The starting design is a 115-residue nanobody that sits against a helix-and-loop surface of its target, an ester cyclase from Streptomyces. All structures and binding effects here are computed predictions, not measurements.

Target: MNHLEQLYRRWLQDFWGGDFEVAQDILTPGFVGHWPGQDVHGPGGAIEQVEQSHACFSDINTTLDVGPLVDGSLVAARWTFHGSYRGGIPGATAPAGTRIGFTGHDLFRAEGDRFAEYWVVSDVLGMMTRLGALGG

Starting design: EVQLVESGGGLVQTGDSLRLSCAASGSNVGHLVMAWFRQAPGKQRELVARVIDPDTARYADFAKVRFTISRDTAKQTVYLQMSSLRPEDTAVYYCAVRPFGQGYWGQGTQVTVSS

A model of the two together, with the target as the first chain:
Amino acid sequence: MNHLEQLYRRWLQDFWGGDFEVAQDILTPGFVGHWPGQDVHGPGGAIEQVEQSHACFSDINTTLDVGPLVDGSLVAARWTFHGSYRGGIPGATAPAGTRIGFTGHDLFRAEGDRFAEYWVVSDVLGMMTRLGALGG
Amino acid sequence: EVQLVESGGGLVQTGDSLRLSCAASGSNVGHLVMAWFRQAPGKQRELVARVIDPDTARYADFAKVRFTISRDTAKQTVYLQMSSLRPEDTAVYYCAVRPFGQGYWGQGTQVTVSS
Repeated sequence: MNHLEQLYRRWLQDFWGGDFEVAQDILTPGFVGHWPGQDVHGPGGAIEQVEQSHACFSDINTTLDVGPLVDGSLVAARWTFHGSYRGGIPGATAPAGTRIGFTGHDLFRAEGDRFAEYWVVSDVLGMMTRLGALGG
Repeated sequence: EVQLVESGGGLVQTGDSLRLSCAASGSNVGHLVMAWFRQAPGKQRELVARVIDPDTARYADFAKVRFTISRDTAKQTVYLQMSSLRPEDTAVYYCAVRPFGQGYWGQGTQVTVSS
């Protein structure tokens, strides 16, 4: 198994599953993550993003749909997020307990044996629509 | 939709204390991670502290000893108690809620610490 493929599987399964100590092992200290509308810095910044997801959803399970595809230092993948809504997203009208899923794509650039840069695009519009949060 | 309003900033001297407040309105954000960030002139915005449901507080290393974050869920308000302020704490302080990277930010409150 390619080393970068192993890193990506630790990102998707362990890190996003709540094992936050993994971030120091798989991300460089200078890591930059490009989430829509904001840049996130270092392993600590990435951990905060996962904390936000666990605050909004329980019973999280993220499945790998395509990849990971590795080309040189780049890793790309398509995933589906599943979770039970806990309430609290501004504008949402769906009750707590509503199951939702949505898809996204990851792109990483590695430096050595760790990821240094990350881009994500996900179907947040689809998620917000299913939670009834659009229209405000 | 959701509005976050910071208050409590001001001009103080080295060694003083300040208490910042961030009131949320428009939506119930009590389950979300609420955080304080700061941005000094010419620098990137940096995480100061956050409160996680339940009442777990987490801090950046520079804040761990001198700052305390707390939350009043009934008032939908998060606080940052800052002690032993230093000139390097001078910044605009922002309150944030950022589910799935969708950032809801306040306008910020200026803290200026003179020598």

Numbering is sequential along each chain, not an antibody scheme. In CDR3, Phe100 lies among target Ser53, Cys56, Phe57, Phe102 and Met127, while Arg98 hydrogen-bonds to target Gln38 and forms a salt bridge with Glu48. Binder Val2, Ser27, Leu32 and Tyr104 gather around target Pro90. Binder Val33, Arg50 and Ile52 meet target Glu51, and binder Asp53 pairs with target Arg86.

## Round 1: P99Y, F100Y

Following P99Y and F100Y, the target is predicted to be bound better than by the starting design. Binder Pro99 only grazes the target, whereas Tyr99 rests against its Ile89, Pro90 and Met128. Tyr100 stays in the phenylalanine's pocket, adding a hydrogen bond to target Ser53 and a backbone one to Gln52. Extra buried surface and polar anchoring may both help. This design becomes the incumbent.

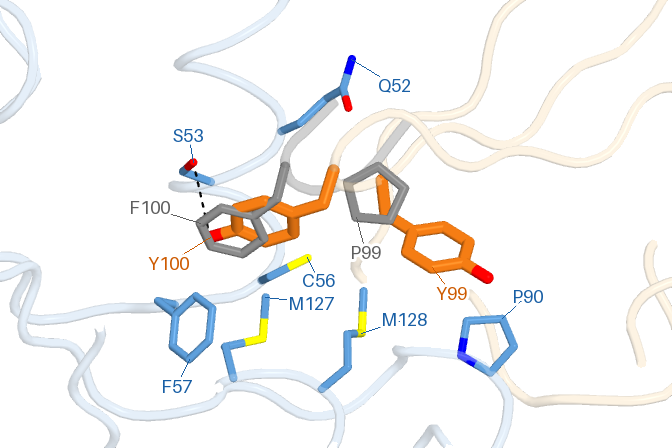
P99Y and F100Y, old side chains gray and new ones orange, with target residues including Ser53, Pro90 and Met128 in blue. Only one of the repeated predictions is pictured each time, with dashes for its possible hydrogen bonds; the text follows the consensus of the predictions, so the two can differ.

## Round 2: N28S, Y100D

Relative to the incumbent, N28S and Y100D make the predicted interaction far weaker, and no reliable pose emerges. Binder Asn28 hardly reaches the target, so the likelier cause is Asp100, which offers a charge in place of a ring to a largely nonpolar pocket. Neither mutation is kept.

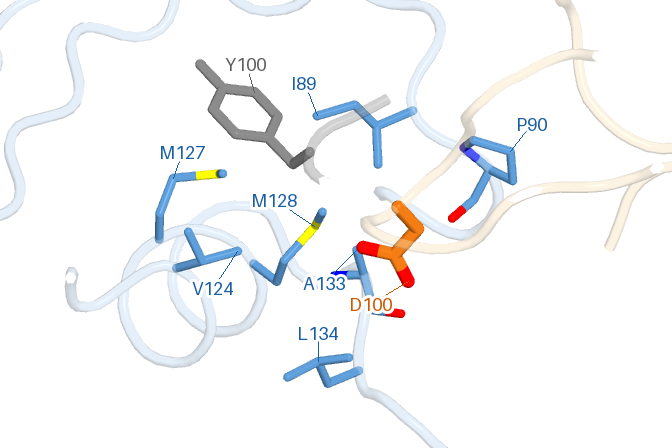
Y100D laid onto the incumbent's pose, near target Val124, Met127 and Met128.

## Round 3: H31F, R58K, Y104I

H31F, R58K and Y104I seem to leave predicted affinity about intact. Binder His31 hydrogen-bonds to the backbone of target Arg86; phenylalanine cannot, and merely brushes Ala55. Lys58 preserves the salt bridge to target Glu51, and Ile104 still covers target Pro90. The incumbent stays.

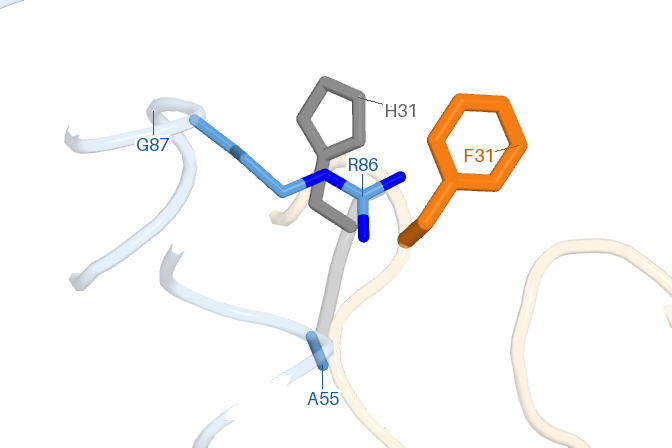
H31F beside target Ala55, Arg86 and Gly87.

## Round 4: R98Q, Y100L

Following R98Q and Y100L, the target is expected to be bound about as well as by the incumbent, which stays. Gln98 gives up the hydrogen bond to target Gln38. Leu100 loses the one to target Ser53 but still lies against Cys56, Phe57 and Met127, suggesting that an aliphatic side chain can serve in this pocket.

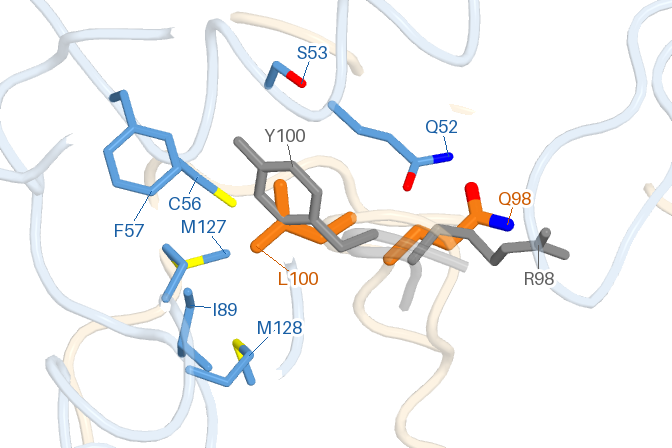
R98Q and Y100L with target Gln52, Ser53, Phe57 and Met127.

## Round 5: H31L, R50Y

Relative to the incumbent, H31L and R50Y make the modelled interaction much weaker. Leu31 trades the bond to target Arg86 for contact with Gly88. Tyr50 hydrogen-bonds to target Glu51 but cannot replace arginine's salt bridges to Glu48 and Glu51. The pose shifts, and binder Tyr100 loses its bond to target Ser53. Since round 3 tolerates losing His31, suspicion falls on Tyr50. Both are dropped.

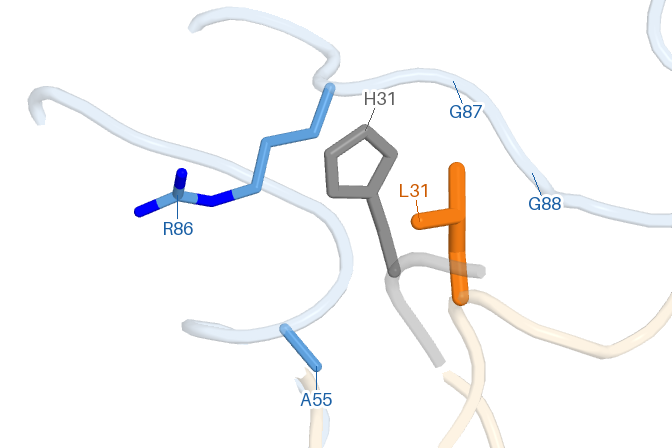
H31L near target Arg86, Gly87 and Gly88.

## Round 6: Y99N, Y104W

Y99N and Y104W seem to diminish predicted affinity sharply, leaving no dependable pose. Small, polar asparagine probably cannot cover target Ile89, Pro90 and Met128 as Tyr99 does, though tryptophan may also crowd Pro90. The incumbent stands.

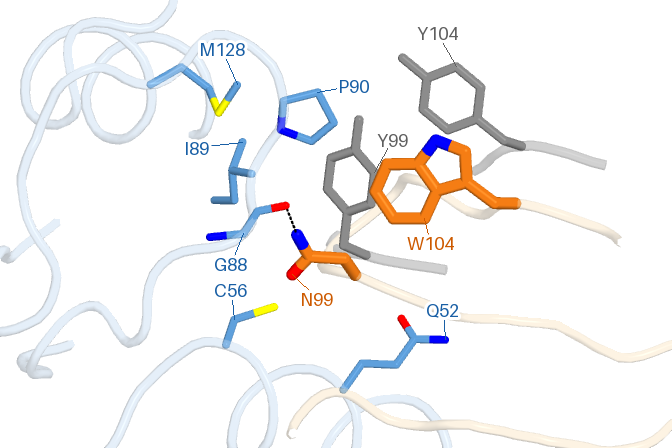
Y99N and Y104W around target Ile89, Pro90 and Met128.

## Round 7: V29T, L32Y, R98N

Following V29T, L32Y and R98N, the target is predicted to be bound far worse than by the incumbent. The binder cannot be placed with confidence. Tyrosine may be too large where Leu32 meets target Gly88, and asparagine lacks Arg98's reach toward target Gln38, but the effects cannot be separated. None is kept.

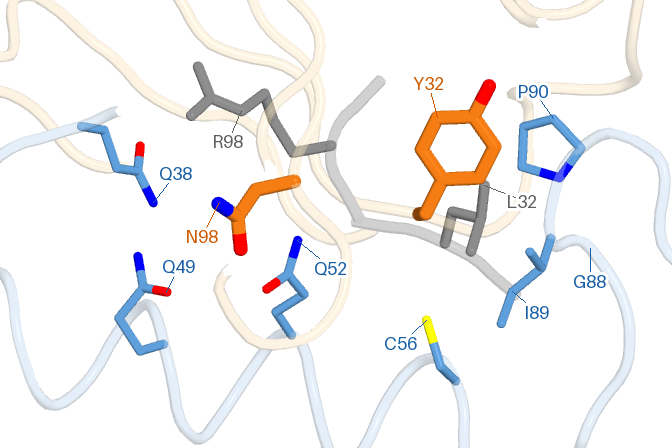
L32Y and R98N with target Gln38, Gln52, Cys56 and Gly88.

## Round 8: R58H, Y104I

Relative to the incumbent, R58H and Y104I make the computed interaction neither clearly stronger nor weaker. His58 loses the salt bridge to target Glu51, which appears dispensable here, perhaps because binder Arg50 also pairs with that glutamate. Ile104 again holds the contact with target Pro90. The incumbent is unchanged.

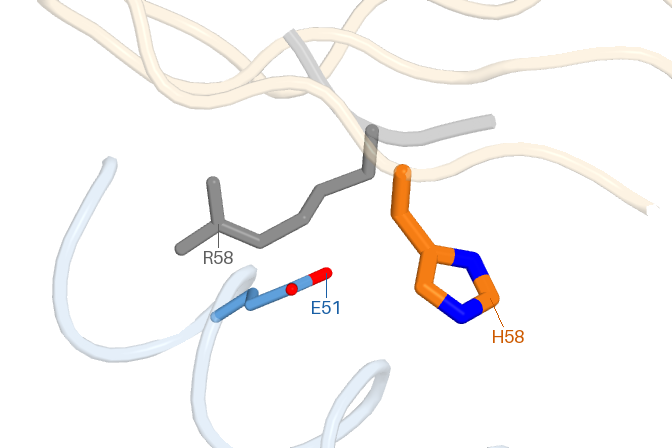
R58H and target Glu51.

## Round 9: V33E, Y100Q

V33E and Y100Q seem to diminish modelled affinity greatly, and no trustworthy pose remains. Binder Val33 lies against target Glu51 and Gln52, so a glutamate there plausibly meets charge repulsion. Gln100 also withdraws the ring from the nonpolar pocket. Both are discarded.

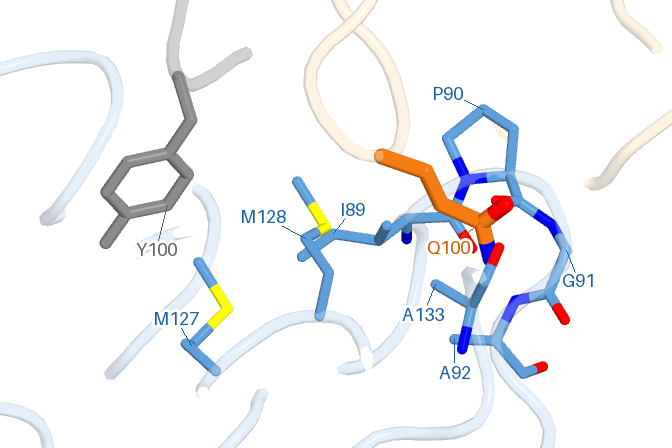
Y100Q laid onto the incumbent's pose, near target Ile89, Met127 and Met128.

## Round 10: R50F, I52Y, Y99R

Following R50F, I52Y and Y99R, the target is expected to be bound much worse than by the incumbent, with no settled pose. The mutations remove a positive partner for target Glu48 and Glu51, add bulk beside Glu51, and bring a charge to nonpolar Ile89, Pro90 and Met128. Any could be responsible, and none is carried forward.

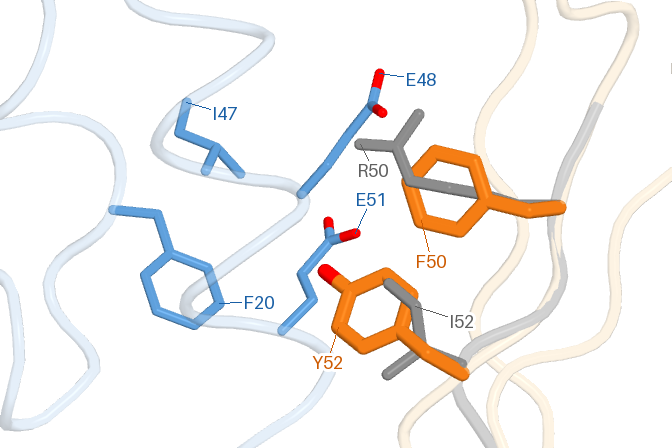
R50F and I52Y laid onto the incumbent's pose, by target Ile47, Glu48 and Glu51.

## Round 11: R98P, Y100L

Relative to the incumbent, R98P and Y100L make the predicted interaction far weaker, with no credible pose. This variant differs from that of round 4 only in having proline rather than glutamine at binder position 98, which singles out the proline. Its constrained backbone probably distorts CDR3 just ahead of the residues that enter the target. The incumbent stays.

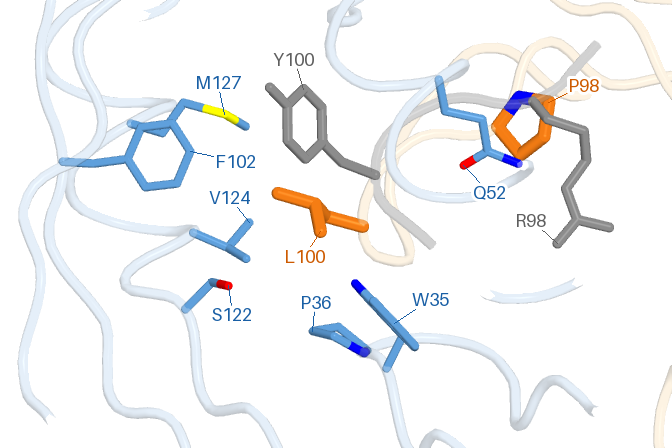
R98P and Y100L with target Trp35, Gln52, Phe102 and Met127.

## Round 12: S27T, R98F

S27T and R98F seem to diminish computed affinity severely, and the binder finds no reliable placement. Thr27 is a modest change beside target Pro90. Phe98 is the likelier culprit, setting a rigid nonpolar ring by the target's polar Gln38 and Gln52. Neither is retained.

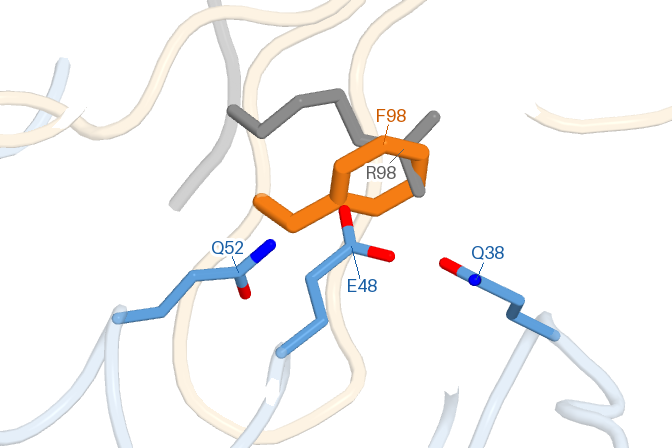
R98F near target Gln38, Glu48 and Gln52.

## Round 13: I52V, R98E, G103S

Following I52V, R98E and G103S, the target is predicted to be bound far better than by the incumbent. Val52 keeps the contact with target Glu51, Glu98 loses the bond to target Gln38 and only skims Gln52, and Ser103, like the glycine, makes no lasting contact. Elsewhere, binder Leu32 and Val97 gain contact with target Cys56 and Pro90 respectively, while binder Arg50 loses its bridge to Glu51. These contacts do not explain so large a gain; a subtle reseating of CDR3 is one possibility. All three mutations enter the new incumbent.

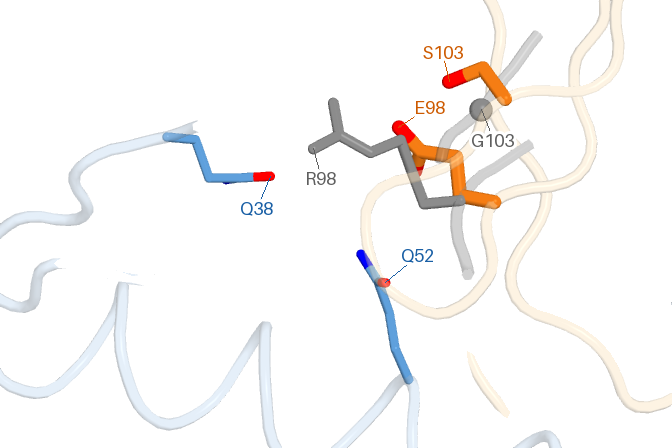
R98E and G103S with target Gln38 and Gln52.

## Round 14: S27G, V33T

Relative to the incumbent, S27G and V33T make the modelled interaction weaker. Gly27 loses only a glancing contact with target Gly88. Thr33 fits more loosely against target Gln52 than valine does, perhaps because a hydroxyl replaces a methyl. Binder Gly101 also loses its backbone hydrogen bond to Gln52, and Val97 leaves target Pro90. Both mutations are dropped.

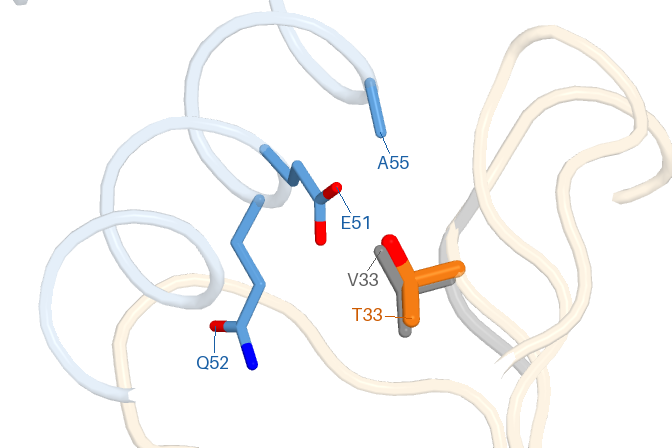
V33T beside target Glu51, Gln52 and Ala55.

## Round 15: V33I, P54E

V33I and P54E seem to enhance predicted affinity. Where Val33 rests only on target Gln52, the larger Ile33 spans Glu51, Gln52 and Ala55. Binder position 54 has no stable contact before or after, so fuller packing is the likelier cause, though it is not isolated. The gain comes despite binder Arg50 and Asp53 losing their salt bridges to target Glu48 and Arg86. Both mutations are kept.

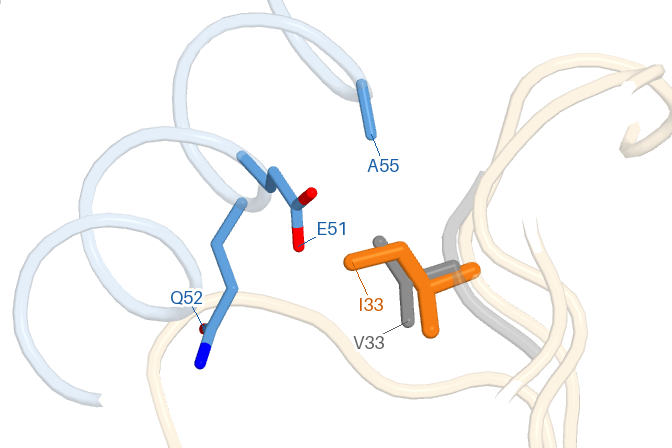
V33I beside target Glu51, Gln52 and Ala55.

## The final design

The best design carries V33I, I52V, P54E, R98E, P99Y, F100Y and G103S. It is predicted to bind far better than the start, with a confidently modelled interface.

Final design: EVQLVESGGGLVQTGDSLRLSCAASGSNVGHLIMAWFRQAPGKQRELVARVVDEDTARYADFAKVRFTISRDTAKQTVYLQMSSLRPEDTAVYYCAVEYYGQSYWGQGTQVTVSS

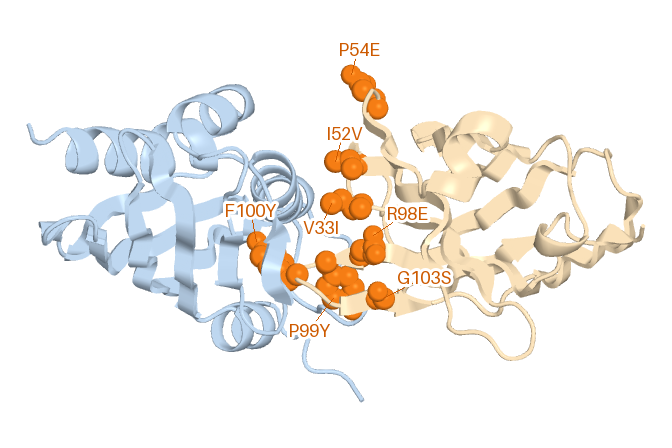
The whole final complex, target pale blue and binder pale orange, with side chains that differ from the start as orange spheres.

## What the target wants

The predictions favor large, uncharged side chains at binder positions 99 and 100. Tyr99 covers target Ile89, Pro90 and Met128, while Tyr100 fills the pocket at target Cys56, Phe57 and Met127 and bonds to Ser53. Leucine is tolerated at 100, at least alongside Gln98. Around this core they favor nonpolar packing: Ile33 on the target helix, Leu32 by target Cys56 and Gly88, and tyrosine or isoleucine at 104 over target Pro90.

The favored designs also keep a positive side chain facing target Glu48 and Glu51, a role that binder Arg58 holds in the end, although individual salt bridges come and go. Binder position 98 needs no positive charge, and the best design has glutamate there.

The clearest thing to avoid is proline at 98. On the evidence of combined mutations only, the predictions also disfavor aspartate or glutamine at 100, asparagine or arginine at 99, phenylalanine or asparagine at 98, glutamate or threonine at 33, and aromatic rings at 32, 50 or 52.